Engineer: The target is an ATP-binding protein from Paracoccaceae, possibly a single domain of it: MRDSFSVTFLASETEARERVCAVAQRLRRAGIATERAGEIELTLAEAVNNVVEHAYAGAAPGPVRLCCDLDGRRLGVRICDLGLALPEGRPPRGKAADLSCPRADLPEGGFGWFLIRAFASSVRYDRCRGRNVLALRFDL

The starting design is a 78-residue minibinder: GIEISDEQYKEAIAFLIKQTEIILAEIEDEKIKKALEKRLKRYKKLAGKLSLRVAFINFYRQLLDAKFELRQDRKRNQ

A model of the two together, with the target as the first chain:
Amino acid sequence: MRDSFSVTFLASETEARERVCAVAQRLRRAGIATERAGEIELTLAEAVNNVVEHAYAGAAPGPVRLCCDLDGRRLGVRICDLGLALPEGRPPRGKAADLSCPRADLPEGGFGWFLIRAFASSVRYDRCRGRNVLALRFDL
Amino acid sequence: GIEISDEQYKEAIAFLIKQTEIILAEIEDEKIKKALEKRLKRYKKLAGKLSLRVAFINFYRQLLDAKFELRQDRKRNQ
């Protein structure tokens, strides 16, 4: 069974938590094991937190859209925003050393990118016409 | 995805706990601080009964909750 859904919200901490939680609940209702749904929830929380904290830094919160495409083998999630580009035009690598350094000059503490790369099967980033798209895939 | 070794899990868990404690110490609302400290203590006690992967997920969630609460706490004290 294929299930495609999306949600748009303002880049706020409260909305981000609620929307990511709702995605995780939908995964569990679709039969995804609780442990795996938890890993995906955590990964999405870090990815969306990056947008909330950095894409609209210094400005009013802008829109964020989560586009999810679920089938029996994979989940694809695209996180779209209209904010600032990633500093180097790509997702940071994230290392074990990044776990010890919550520096203000790192996108979402660098620490979260280690998690994202560990639990997502692929991570892609595109920017076109002022729109950022972070695409994550998860093998189920 | 990147495979995470048992040693990496143990190191990450130790880091997550330490960072959570640092963040909780900065929270001014004593009721929230003590509630989160009690929850962290409970999860430390349970960790030996859980796989490293499950423990990691639990402690990571504790860190994210602590960060969220510190930000709310700072807004209330602005």
């Amino acid at each position: 069974m294929r299930d495609s859904f999306s949600v748009t919200f303002l880049a706020s901490e409260t909305e981000a938590r609620e929307r990511v939680c709702a995605v995780a609940q939908r995964l569990r209702r679709a039969g995804i094991a609780t442990e795996r749904a938890g890993e995906i929830e955590l990964t999405l929380a870090e990815a969306v937190n990056n947008v909330v904290e950095h894409a609209y830094a210094g400005a009013a919160p802008g829109p964020v859209r989560l586009c999810c495409d679920l089938d029996g083998r994979r989940l694809g999630v695209r996180i779209c925003d209209l904010g600032l580009a990633l500093p180097e035009g790509r997702p940071p690598r994230g290392k074990a050393a990044d776990l010890s350094c919550p520096r203000a000059d790192l996108p979402e503490g660098g620490f979260g990118w280690f998690l994202i790369r560990a639990f997502a099967s692929s991570v892609r980033y595109d920017r076109c016409r002022g729109r950022n798209v972070l695409a994550l895939r998860f093998d189920l | 995805g990147i495979e995470i070794s048992d040693e990496q899990y143990k190191e990450a868990i130790a880091f997550l706990i330490k960072q959570t404690e640092i963040i909780l110490a900065e929270i001014e609302d004593e009721k929230i601080k003590k509630a989160l400290e009690k929850r962290l203590k409970r999860y430390k006690k349970l960790a030996g009964k859980l796989s490293l992967r499950v423990a990691f997920i639990n402690f990571y969630r504790q860190l994210l909750d602590a960060k969220f609460e510190l930000r709310q706490d700072r807004k209330r004290n602005q």

Where do they meet?

Analyst: The complexes are modelled, so every structure and binding outcome here is a prediction rather than a measurement. The binder's helix 3 lies across target helices, with Phe56 and Tyr60 against a hydrophobic patch formed by the target's Leu42, Phe111, Leu115 and Phe119. Charged target residues, including Glu13, Arg17, Glu39 and Glu41, border it. The binder's helix 1 also reaches target Phe111, and its N-terminal loop hydrogen-bonds to the target backbone.

Engineer: Each trial is compared with the best design so far, the baseline. What happens with F15Y in helix 1 and F68E in helix 3?

Analyst: The predicted effect is strongly negative. Binder Tyr15 keeps target Phe111 and trades Leu99 for Leu106. Binder Phe68 rests on the target's Glu13 and Arg17, but glutamate finds no lasting partner, perhaps repelled by Glu13. Salt bridges from the binder's Arg61 and Asp65 also disappear. Either substitution could contribute.

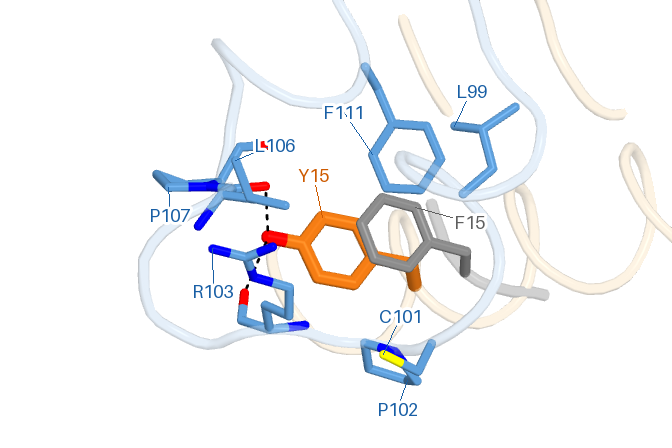
F15Y near target Leu99, Leu106 and Phe111, with the old side chain gray, the new one orange and target residues blue. In every panel, a dashed line is a polar contact in that particular model; the text follows the consensus of the predictions, so the two can differ.

Engineer: What about L46E in helix 2, with D73E in helix 3?

Analyst: The modelled interface improves, and this becomes the baseline. Neither position holds a contact with the target before or after, so contacts don't explain the gain.

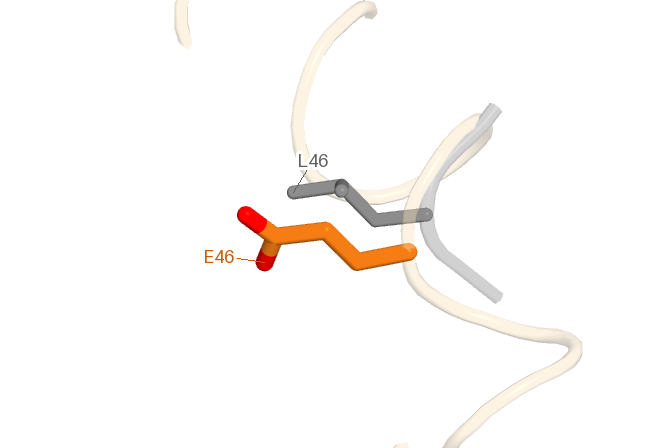
L46E, with no target residue near enough to draw.

Engineer: And I22L in helix 1, with A55L in helix 3?

Analyst: The predicted effect is positive, and both carry forward. Binder Leu22 reaches Ala104 in a target loop, a contact isoleucine lacks, while position 55 stays off the interface. Leucine's shape and preference for helices may help, though the two contributions can't be separated.

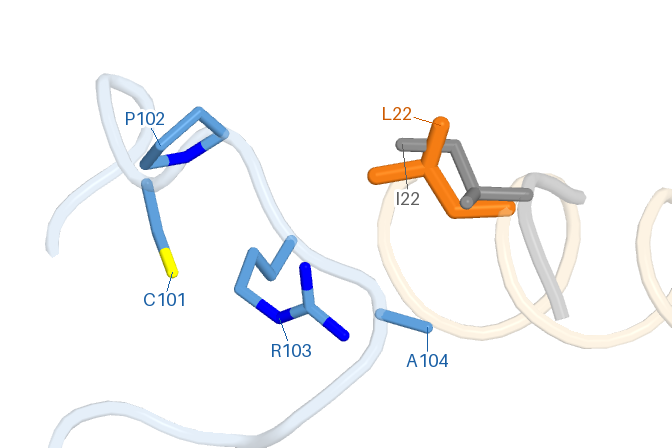
I22L beside target Pro102, Arg103 and Ala104.

Engineer: How does F15Y fare with I23V, also in helix 1?

Analyst: The modelled interface deteriorates. In this baseline, binder Phe15 nestles among the target's Ala97, Leu99, Leu106 and Phe111. Tyrosine meets only Ala104, which binder Leu22 loses. The added hydroxyl may suit this nonpolar cluster poorly, although Val23 could matter without touching the target.

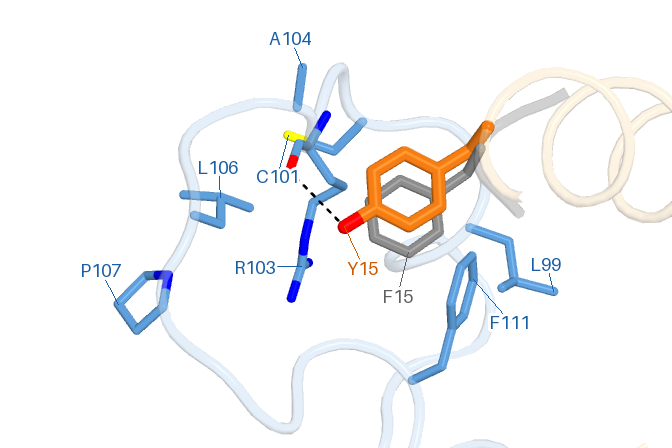
F15Y with target Leu99, Ala104, Leu106 and Phe111.

Engineer: What do Y60W and R61Q do in helix 3?

Analyst: Their predicted effect is negative, by a large margin. Binder Tyr60 lies against the target's Leu42, Glu46, Phe111 and Leu115, and hydrogen-bonds to Glu46. Tryptophan keeps Leu42 and Leu115 and adds Thr43 and Phe119, but gives up Phe111 and Glu46. Binder Gln61 touches target Leu42 in place of arginine's salt bridge to Glu41. Two polar links go at once, which may outweigh the new packing.

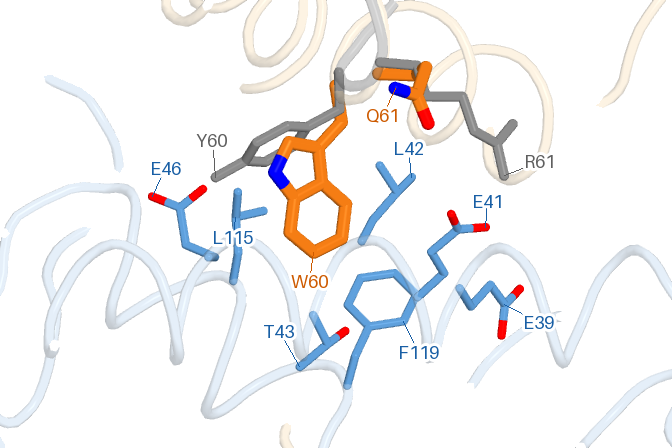
Y60W and R61Q among target Glu41, Leu42, Glu46, Leu115 and Phe119.

Engineer: And Q19G in helix 1, with R61Y?

Analyst: The modelled interface deteriorates sharply. Binder Tyr61 loses the salt bridge, yet leans on the target's Glu41 and Leu42 and hydrogen-bonds to Glu41 and the backbone of Gly38 and Leu42. Binder Gln19 only grazes the target's loop, and glycine does so even less. Glycine's flexibility may destabilize helix 1, but this pair doesn't isolate it.

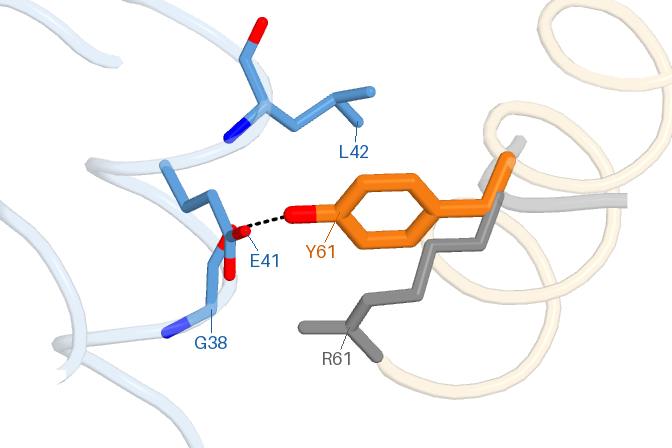
R61Y beside target Gly38, Glu41 and Leu42.

Engineer: What comes of F15I with I23F?

Analyst: A strongly negative predicted effect. Binder Ile15 keeps target Leu99 and adds Ala96, but loses Ala97, Leu106 and Phe111. Phe23 makes no lasting target contact, and the binder's N-terminal loop loses backbone hydrogen bonds to target Ala118 and Ala120. A branched side chain may replace a flat ring poorly, or the bulkier Phe23 may disturb the binder's fold.

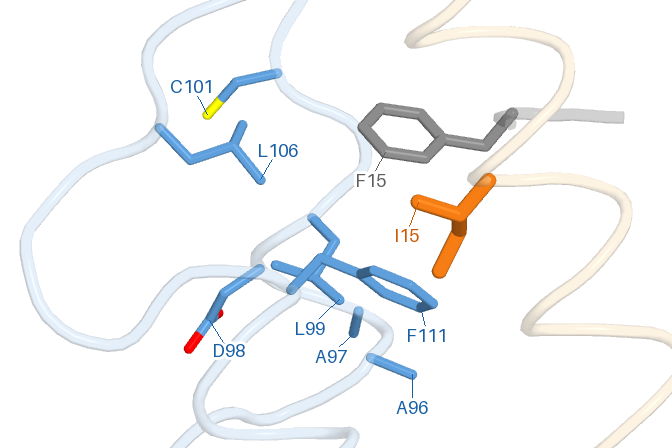
F15I with target Ala96, Leu99, Leu106 and Phe111.

Engineer: And F15H, with L63F in helix 3?

Analyst: The predicted effect is about neutral, and the baseline stays. Binder His15 retains only target Leu106, while position 63 remains off the interface. Losing Phe15's contacts is therefore not always costly. A compact, flat ring may be an adequate stand-in, or Phe63 may compensate.

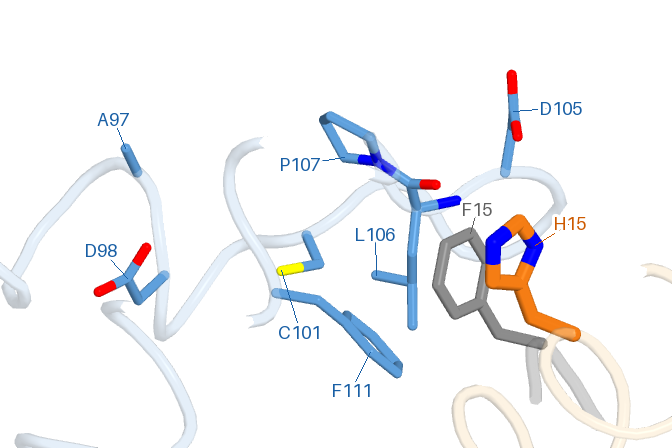
F15H near target Ala97, Leu106 and Phe111.

Engineer: How about L64Y and F68K in helix 3?

Analyst: The modelled interface deteriorates badly, and the binder shifts on the target. Binder Leu64 brushes the target's Arg17, Leu42, Ala45 and Glu46, whereas tyrosine brushes only Leu42. Lys68 abandons the ring's contacts with target Glu13, Thr14 and Arg17, and binder Arg53 loses its salt bridge to Glu39. Neither charge at position 68 holds on, suggesting this surface prefers a broad nonpolar face, though both come with a second substitution.

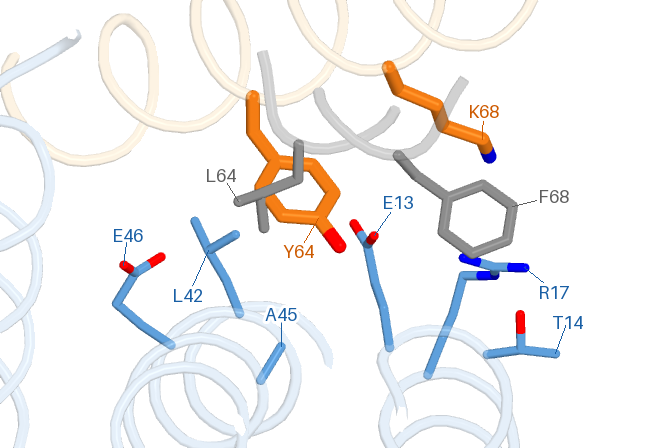
L64Y and F68K facing target Glu13, Thr14, Arg17 and Leu42.

Engineer: What follows from A14M in helix 1 and Q72H in helix 3?

Analyst: The predicted effect is heavily negative. Binder Gln72 hydrogen-bonds to target Glu13, while histidine makes no stable contact, perhaps lacking glutamine's flexible reach. Binder Met14 also loses alanine's faint touch on target Leu99. The lost bond is a plausible cause, though not an isolated one.

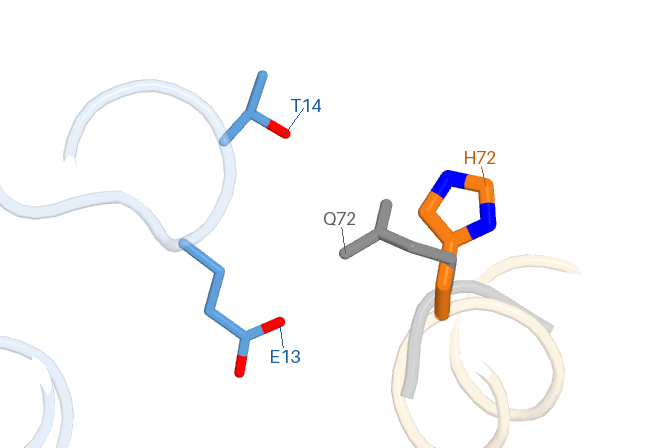
Q72H near target Glu13 and Thr14.

Engineer: And E11W with F15V, both in helix 1?

Analyst: The modelled interface deteriorates greatly. Binder Trp11 settles against target Leu99, which glutamate only skims, but Val15 reduces the phenylalanine's packing to a glancing touch on Leu106. The binder also changes position. Valine is probably too short for this cluster, and tryptophan's bulk may contribute to the shift.

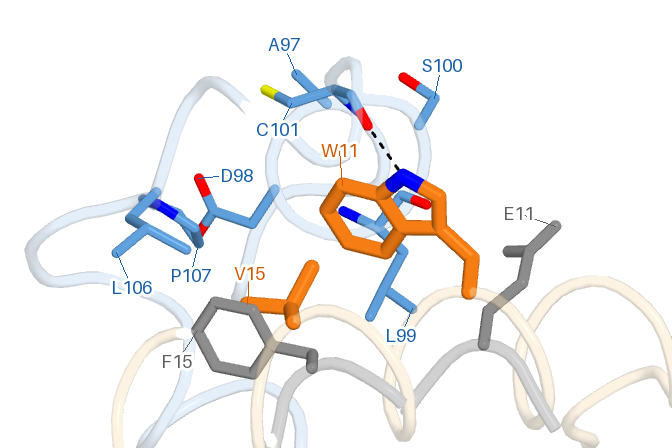
E11W and F15V beside target Ala97, Leu99 and Leu106.

Engineer: What does K18Y in helix 1 do, together with Y60A?

Analyst: The predicted effect is negative. Binder Ala60 keeps only target Leu42, losing Phe111, Leu115 and the hydrogen bond to Glu46. Position 18 has no settled target contact either way. The vacated space seems the likelier cause, although the binder's Arg53 and Ile57 gain contact with target Phe119.

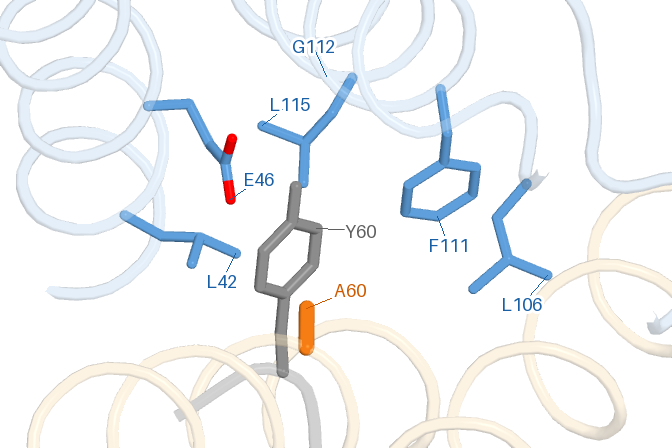
Y60A with target Leu42, Glu46, Phe111 and Leu115.

Engineer: And A12L in helix 1, with Y43N in helix 2?

Analyst: The modelled interface improves, giving a new baseline. Binder position 12 touches target Phe111 before and after, but leucine offers more nonpolar surface and may cover the ring better. Position 43 stays clear of the target. The gain belongs to the pair, and comes even though binder Leu22 loses target Ala104 and binder Phe56 loses Phe111.

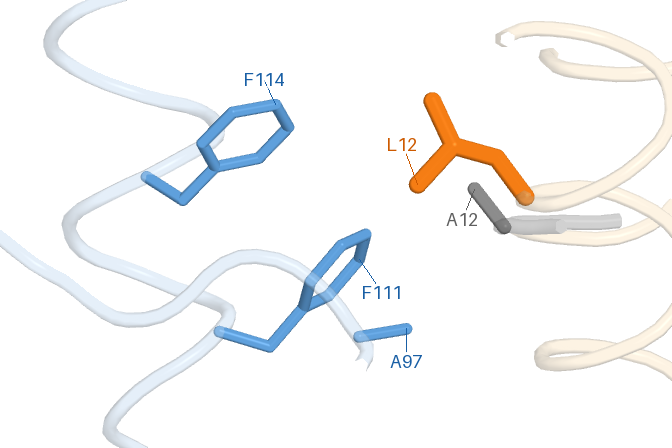
A12L near target Ala97, Phe111 and Phe114.

Engineer: What about G1P at the N-terminus, with F56L in helix 3?

Analyst: The predicted effect is large and negative. Binder Gly1 forms backbone hydrogen bonds with the target's Arg117 and Ala120. Proline merely rests against Ser121, and binder Ile2 loses its bond to Ala118, possibly because proline constrains the backbone. Binder Leu56 keeps target Phe119 but no longer reaches Leu115. Both losses could matter.

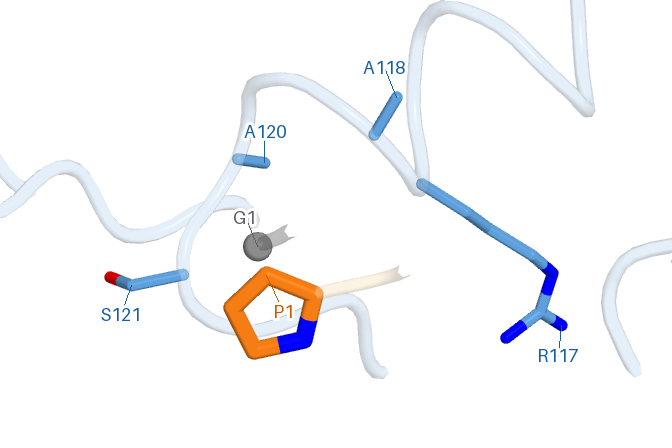
G1P beside target Arg117, Ala118, Ala120 and Ser121.

Engineer: And R61F with R71N, both in helix 3?

Analyst: The modelled interface holds roughly level, so neither is kept. Binder Phe61 exchanges the salt bridge to target Glu41 for packing along Gly38, Glu41 and Leu42. Binder Asn71 loses the bridge to target Glu53 but hydrogen-bonds to Glu13. These bridges appear replaceable, so losing the one to Glu41 may not explain the earlier setbacks involving position 61.

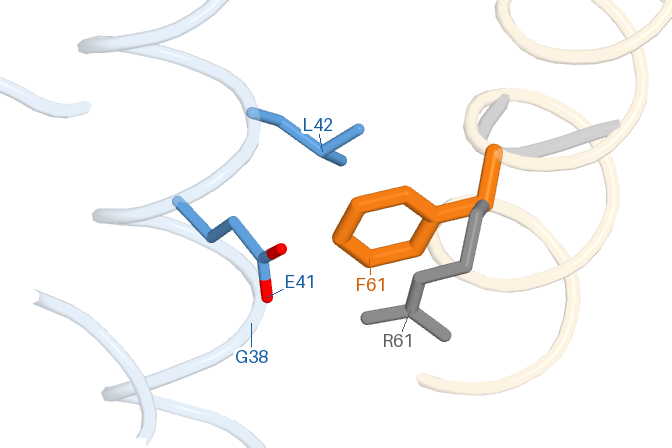
R61F against target Gly38, Glu41 and Leu42.

Engineer: How do L22E in helix 1 and E37K in helix 2 fare?

Analyst: The predicted effect is negligible, and the baseline stands. Binder Leu22 has no persistent target contact by now, while glutamate forms a salt bridge with target Arg103. Position 37 stays away from the interface. An exposed bridge to a loop may gain little, since water competes for both charges.

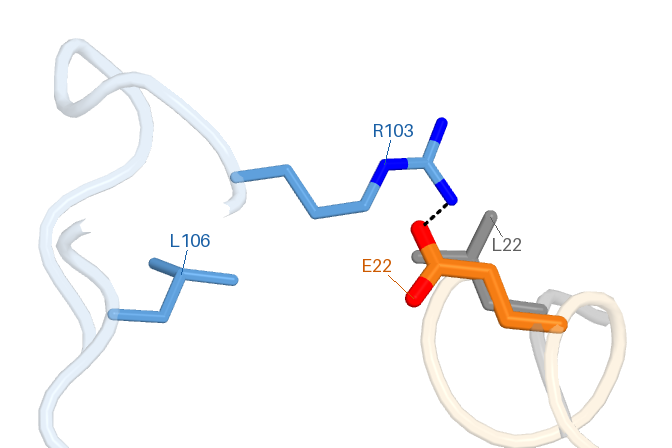
L22E near target Arg103 and Leu106.

Engineer: Which design is best overall?

Analyst: The one carrying A12L, I22L, Y43N, L46E, A55L and D73E: GIEISDEQYKELIAFLIKQTELILAEIEDEKIKKALEKRLKRNKKEAGKLSLRVLFINFYRQLLDAKFELRQERKRNQ

Its predicted binding is far better than the starting design's, and its interface is modelled with confidence. Of the six substituted residues, only Leu12 keeps a steady target contact, so the others may act through the binder's fold.

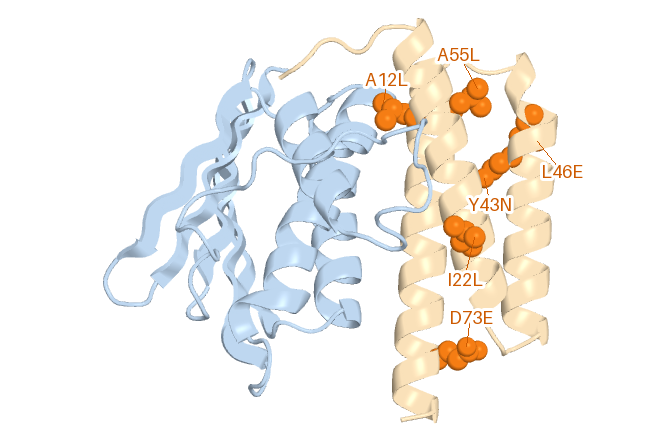
The final complex, with the target pale blue, the binder pale orange and side chains that differ from the start as orange spheres.

Engineer: So what does this target want from a binder?

Analyst: The predictions favor nonpolar coverage of the target's Leu42, Phe111, Leu115 and Phe119, supplied by the binder's Leu12, Phe15, Leu16, Phe56, Ile57 and Tyr60. Tyrosine suits position 60, where it also hydrogen-bonds to target Glu46. Position 15 seems to prefer a flat ring without a hydroxyl.

At the edges, they favor binder Phe68 against target Thr14 and Arg17, a hydrogen-bond donor such as Gln72 for target Glu13, and Gly1 and Ile2 pairing with the target backbone. The binder's Arg53 and Asp65 complement target Glu39 and Arg17, while positions 22, 61 and 71 allow some variety.

Since every trial pairs two substitutions, the cautions are inferences. The predictions disfavor charge at binder position 68, tryptophan or alanine at 60, tyrosine, isoleucine or valine at 15, glycine within helix 1, and proline at the N-terminus.